Editing a minibinder against a putative pterin-4-alpha-carbinolamine dehydratase

The target is a bacterial putative pterin-4-alpha-carbinolamine dehydratase.

Target sequence: MENKLLSSQEIQELRKSLPTWEEAEGKLVKRFKFTNFIEAFGFMTKIAIISESLSHHPEWTNIYSEVIIRLSTHDMGGITMLDYKLAKAIDAIKYE

Starting minibinder: SSYRFTREELEQMREVAIQIAREFAEERFPDEERRERFFRRARAAINATFDEILRYAERGDDAAVQRNLNGLPYLFRFALRPV

This is the structural model for those sequences.
């Protein structure tokens, strides 16, 4: 069930709890900015552990102190509940 | 343009990763055997990854450094396996 594609209506409802995430090209996308590269790297390290714990991994782009996170379920070709759960877990990481 | 990491920056990243893995192990695994197994595996994976990155950095192969950093989402795959 968690790896099933979400309907447009389901995505709309779930995104209400993820107001800082955007939907683009079938993915949930969020940009994070940090003071320096070490803070950004620490953040990515925490995501790597959480991702493995959930058996679901993001795509990311890191440019020094910025991290762009992109979530989708490649096998399903879109957004699933797994992407929603990972996005919520990422938002729960303490960062500053 | 591309950013070139110094040896000191890469070593600092290694140390940050190890500390984060240690904290996770202490929070996640009340069982000592599982906690020690996770941390041992995590430290090994982190060290192997950064040894390779540092080797590429010493050669001036910035593209290889970046490719290995881009592989980090999977860094803890082995450490979190139950066996």

Every structure and binding outcome here is a computed prediction, and none is measured in an assay.

1. Problem: What is the predicted binding outcome of p.Tyr74Arg with p.Phe76Leu? Solution: A large reduction from the baseline, the best design so far. On the binder's third helix, Tyr74 originally rests against target His57, and Phe76 covers target Thr45, Ala48 and Ile49. The mutant cannot be placed reliably on the target, and the two effects cannot be separated. Neither edit is kept.

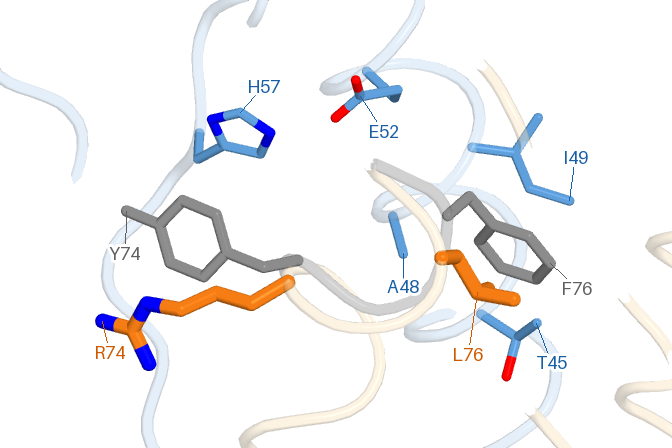
Edits p.Tyr74Arg and p.Phe76Leu, with old side chains gray, new ones orange, and target Thr45, Ala48, Ile49, Glu52 and His57 blue. In every panel, a dashed line is a polar contact in that particular model; the text follows the consensus of the predictions, so the two can differ.

2. Problem: In which direction does p.Phe76Leu alone shift predicted affinity? Solution: Sharply downward. Binder Leu76 only grazes target Thr45 and gives up Ala48 and Ile49, while contacts elsewhere rearrange. Leucine is hydrophobic too, but probably lacks the broad, flat surface needed to cover this stretch of target helix. Phe76 stays.

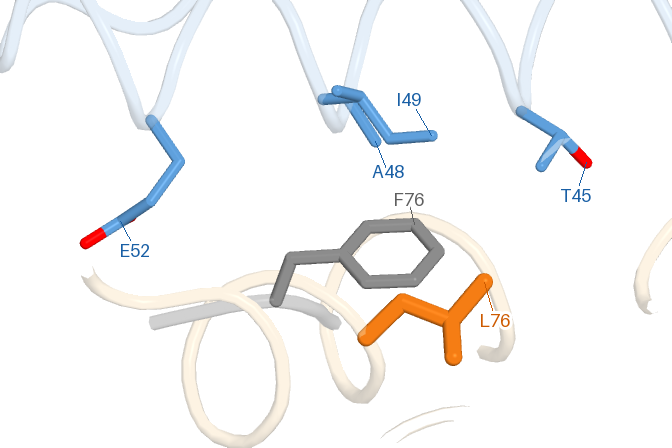
Edit p.Phe76Leu beside target Thr45, Ala48, Ile49 and Glu52.

3. Problem: In modelled binding, is p.Gln12Glu an improvement or a regression? Solution: Neither; it performs on par with the baseline. Both side chains reach from the binder's first helix to target Ile38, suggesting that their similar shape matters more here than charge. The edit is not kept.

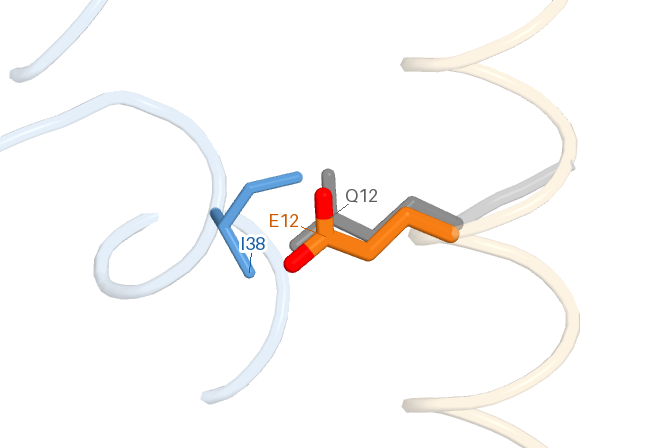
Edit p.Gln12Glu beside target Ile38.

4. Problem: Should we expect the mutant with p.Phe24Thr and p.Arg77Leu to bind better or worse? Solution: Much worse, by prediction. In the baseline, binder Phe24 lies against target Ile49, and binder Arg77 forms a salt bridge with target Glu52. The mutant lacks both the ring and the charge and has no dependable pose. Either loss could be responsible, and both edits are dropped.

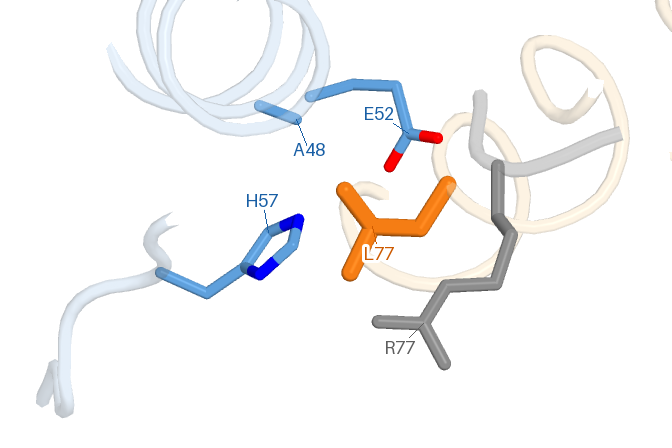
Edit p.Arg77Leu beside target Ala48, Glu52 and His57.

5. Problem: Does the p.Phe5Leu mutant retain less predicted affinity than the baseline? Solution: No, it retains about the same. In the binder's opening loop, leucine meets target Phe37 as phenylalanine does, so this hydrophobic contact apparently needs no ring on the binder's side. The baseline stands.

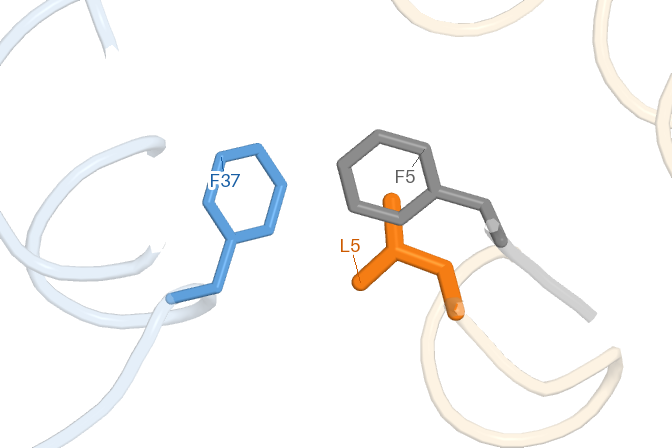
Edit p.Phe5Leu beside target Phe37.

6. Problem: What is the computed binding outcome of p.Ala21Leu with p.Arg77Asp? Solution: A large reduction. Binder Ala21 originally just brushes target Ile49, while binder Arg77 pairs with target Glu52. Aspartate would bring a negative charge toward that glutamate, making repulsion plausible, but no reliable pose emerges and the leucine may contribute. Neither edit is kept.

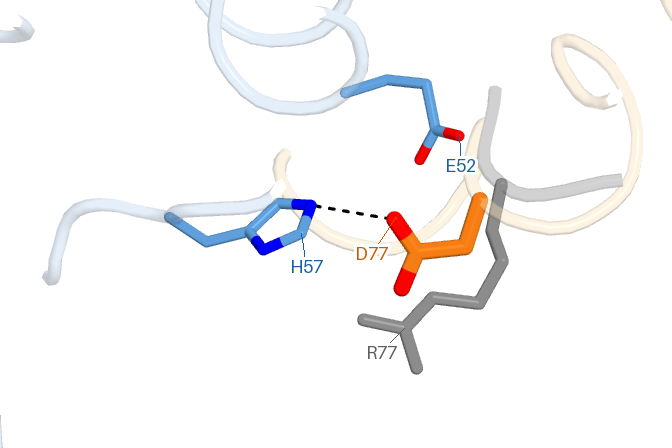
Edit p.Arg77Asp beside target Glu52 and His57.

7. Problem: Which way does p.Ala21Asp move predicted affinity? Solution: Steeply downward. Binder Ala21, on the first helix, sits at the edge of target Ile49, and with aspartate the binder finds no convincing placement. A likely cause is the cost of stripping water from a charged group beside a hydrophobic surface. Ala21 stays.

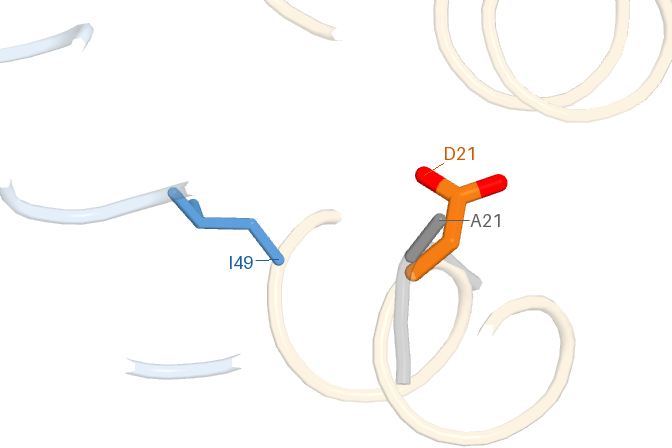
Edit p.Ala21Asp beside target Ile49.

8. Problem: Is p.Ala21Tyr with p.Pro73Trp an improvement or a regression in predicted binding? Solution: Neither; it roughly matches the baseline. Binder Tyr21 makes fuller contact with target Ile49, and binder Trp73 adds target Phe41, Met44 and Thr45 to proline's contact with Trp60. The binder also shifts: its Arg81 gains a salt bridge to target Glu52, but its Phe50, Leu72 and Tyr74 leave target Phe41, Trp60 and His57, respectively. Gains and losses may cancel. Neither edit is kept.

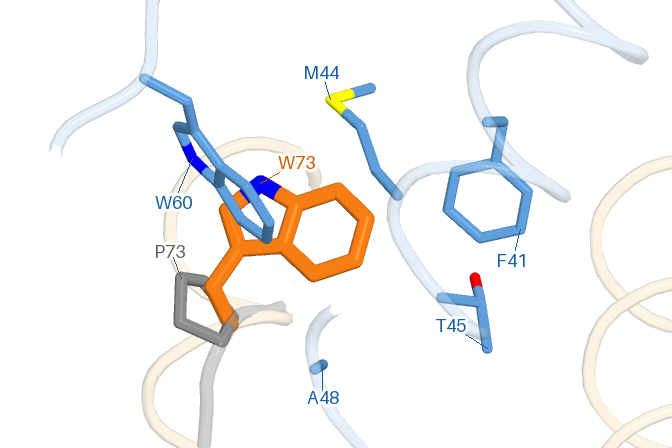
Edit p.Pro73Trp, with the old binder laid onto the new pose, beside target Phe41, Met44, Thr45, Ala48 and Trp60.

9. Problem: Is the p.Leu72Phe mutant expected to bind better or worse? Solution: Neither; the prediction is about the same. Binder residue 72 keeps target Phe41 and trades Trp60 for Thr45, while binder Val16 loses Phe41. The larger side chain seems merely to redistribute the packing. Leu72 stays.

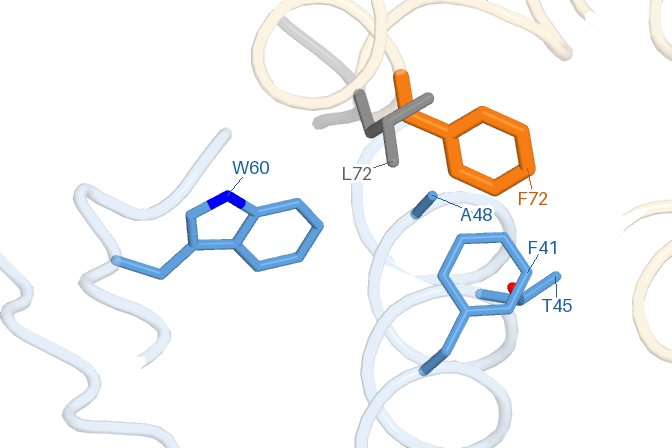
Edit p.Leu72Phe beside target Phe41, Thr45, Ala48 and Trp60.

10. Problem: Does the p.Phe76Ile mutant retain less modelled affinity than the baseline? Solution: Yes, far less. Binder Ile76 holds target Ile49 but loses Thr45 and Ala48, and binder Val16, Leu72 and Tyr74 also lose contacts. Like leucine, this branched aliphatic side chain seems unable to fill the ring's place. The edit is dropped.

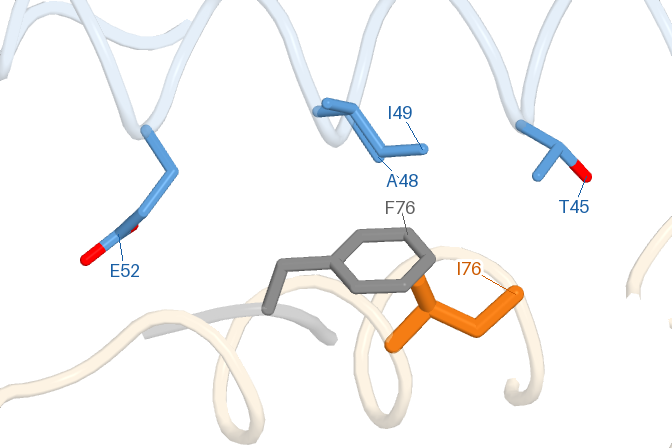
Edit p.Phe76Ile beside target Thr45, Ala48, Ile49 and Glu52.

11. Problem: What is the predicted binding outcome of p.Met13Phe with p.Arg77Ala? Solution: A reduction. Binder Phe13 keeps methionine's contacts with target Phe37 and Phe41 and adds Ile38, but binder Ala77 hardly reaches target Glu52. The lost salt bridge is the likelier cause, since every mutant without Arg77 has suffered, although none isolates it. The baseline stands.

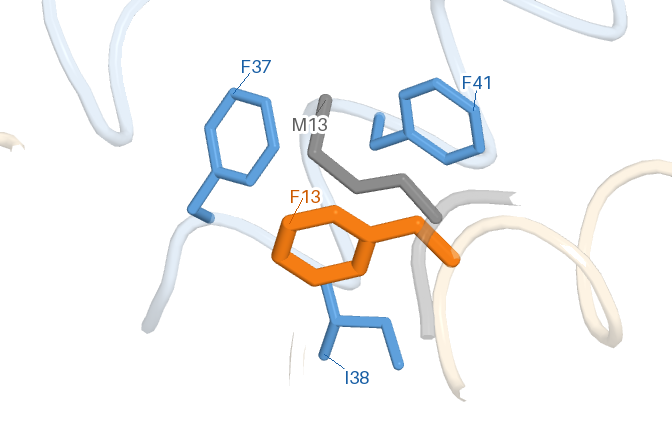
Edit p.Met13Phe beside target Phe37, Ile38 and Phe41.

12. Problem: In which direction does p.Leu80Phe shift predicted affinity? Solution: Upward. Near the end of the binder's third helix, Leu80 contacts only target Glu52, whereas Phe80 spans Ile49, Glu52 and Ser53. The broader ring probably buries more of the target helix, including hydrophobic Ile49. This mutant becomes the baseline.

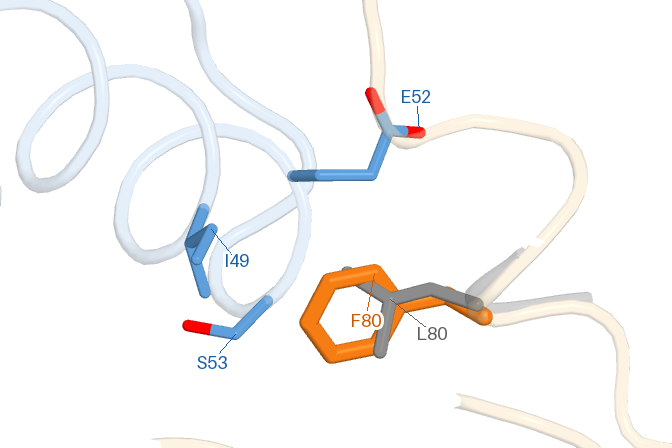
Edit p.Leu80Phe beside target Ile49, Glu52 and Ser53.

13. Problem: In computed binding, is p.Tyr3Met an improvement or a regression? Solution: An improvement. In the binder's opening loop, Tyr3 meets only target Tyr64, while Met3 also reaches Phe37. A flexible, nonpolar chain may fit these aromatic neighbours better than a rigid ring. Binder Met13 and Leu72 also gain target Ile38 and Met44, respectively. The edit joins p.Leu80Phe in the baseline.

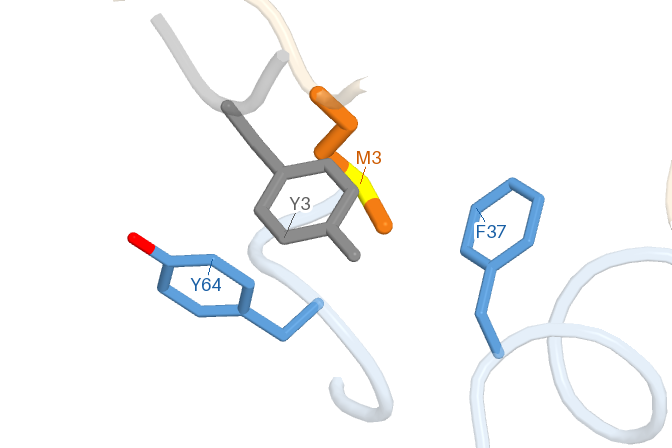
Edit p.Tyr3Met beside target Phe37 and Tyr64.

14. Problem: On this baseline, is a p.Phe76Leu mutant expected to bind better or worse? Solution: Far worse; predicted binding drops again. Binder Leu76 only skims target Thr45 and Ile49 and loses Ala48. Binder Pro73 picks up Ala48, and binder Leu69 meets target Phe37 and Phe41, but neither these contacts nor the accepted edits appear to compensate for the ring. Phe76 stays.

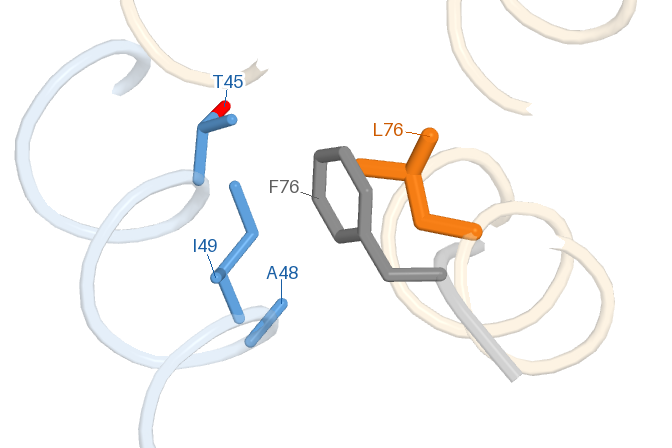
Edit p.Phe76Leu beside target Thr45, Ala48 and Ile49.

15. Problem: Does the mutant with p.Phe5Tyr and p.Phe76Tyr retain less predicted affinity? Solution: Yes, it retains less. Both binder rings keep their target partners, Phe37 for residue 5 and Thr45, Ala48 and Ile49 for residue 76. However, binder Met3 loses target Phe37, and binder Leu72 loses target Met44. An added hydroxyl may sit poorly in largely nonpolar packing, though at which position is unresolved. Both edits are dropped.

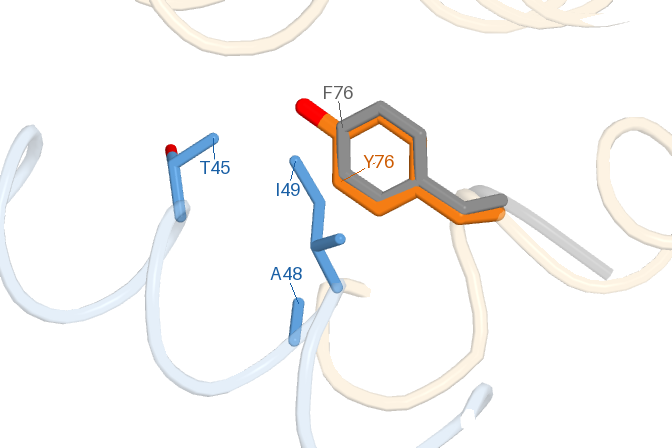
Edit p.Phe76Tyr beside target Thr45, Ala48 and Ile49.

16. Problem: What is the modelled binding outcome of p.Arg28Asn with p.Pro73Phe? Solution: An improvement. Binder Pro73 contacts only target Trp60, while Phe73 also reaches Ala48, His57 and Pro58. Binder residue 28 has no lasting target contact in either form. The new ring is a plausible cause, and replacing proline may also steady the helix, but neither edit is tested alone. Both enter the baseline.

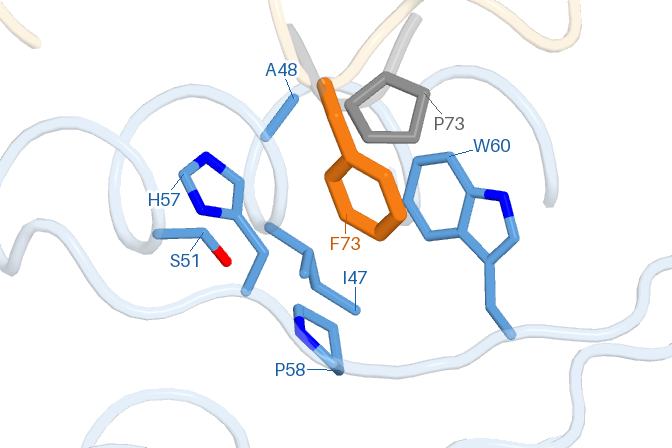
Edit p.Pro73Phe beside target Ile47, Ala48, Ser51, His57, Pro58 and Trp60.

17. Problem: Which way does p.Ile53Met move predicted affinity? Solution: Neither way; it is essentially unchanged. On the binder's second helix, neither side chain consistently meets the target. Binder Val16 gains contact with target Phe41, without evident benefit. The baseline stands.

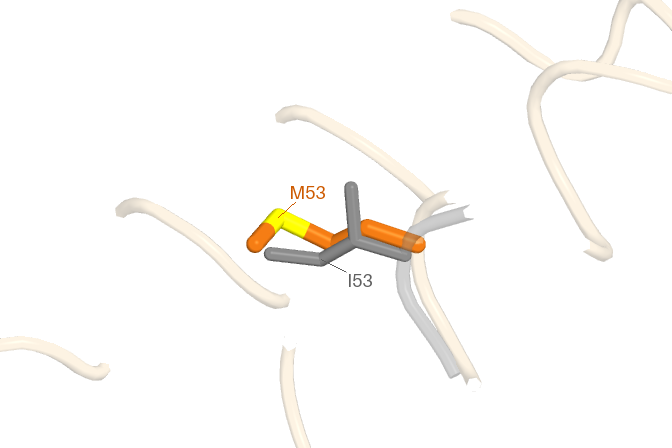
Edit p.Ile53Met, with no target residue close enough to draw.

18. Problem: Is p.Asn70Gly an improvement or a regression in predicted binding? Solution: Neither; it performs on par. Binder residue 70 makes no persistent target contact before or after. Glycine often loosens helices, yet no net penalty shows here, and binder Phe38 newly meets target Ile49. The edit is not kept.

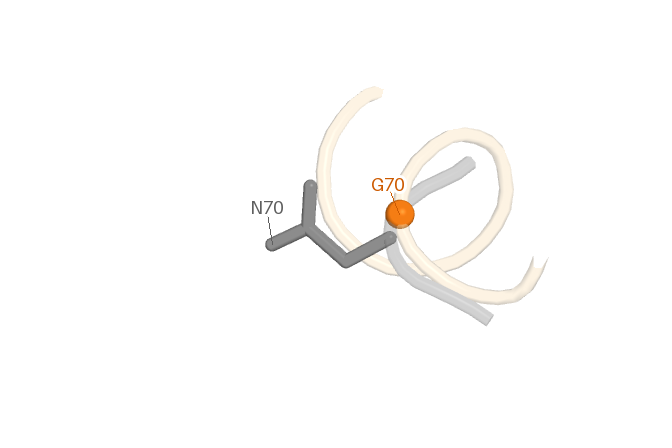
Edit p.Asn70Gly, with no target residue close enough to draw.

The best design is mutant 16, which carries p.Tyr3Met, p.Arg28Asn, p.Pro73Phe and p.Leu80Phe. Its predicted binding is far better than the starting design's, and its interface is modelled with confidence.

Final sequence: SSMRFTREELEQMREVAIQIAREFAEENFPDEERRERFFRRARAAINATFDEILRYAERGDDAAVQRNLNGLFYLFRFAFRPV

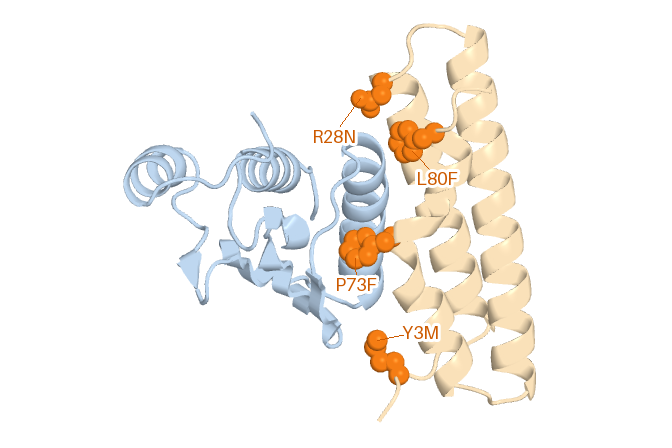
The whole final complex, with the target pale blue, the binder pale orange, and side chains that differ from the start as orange spheres.

What, then, does this target want from a binder? The predictions favor broad hydrophobic coverage of the target helix from Phe37 to Ser53, especially by rings on the binder's third helix. Binder Phe76 has the clearest support, lying across target Thr45, Ala48 and Ile49. Binder Phe80 extends the coverage to target Ser53, and binder Phe73 reaches target His57, Pro58 and Trp60, though its benefit appears only alongside p.Arg28Asn. Paired edits also point toward keeping positively charged Arg77 opposite target Glu52.

At the other end of the site, the predictions favor flexible methionine at binder position 3, against target Phe37 and Tyr64, and accept phenylalanine or leucine at position 5. Hydrophobic binder residues Met13, Ala17, Phe50 and Leu72 surround target Phe41.

On the binder, the predictions disfavor leucine or isoleucine at 76, aspartate at 21, tyrosines at 5 and 76 together, and probably any loss of the charge at 77. Extra bulk seems to help when it adds contacts while preserving the existing ones.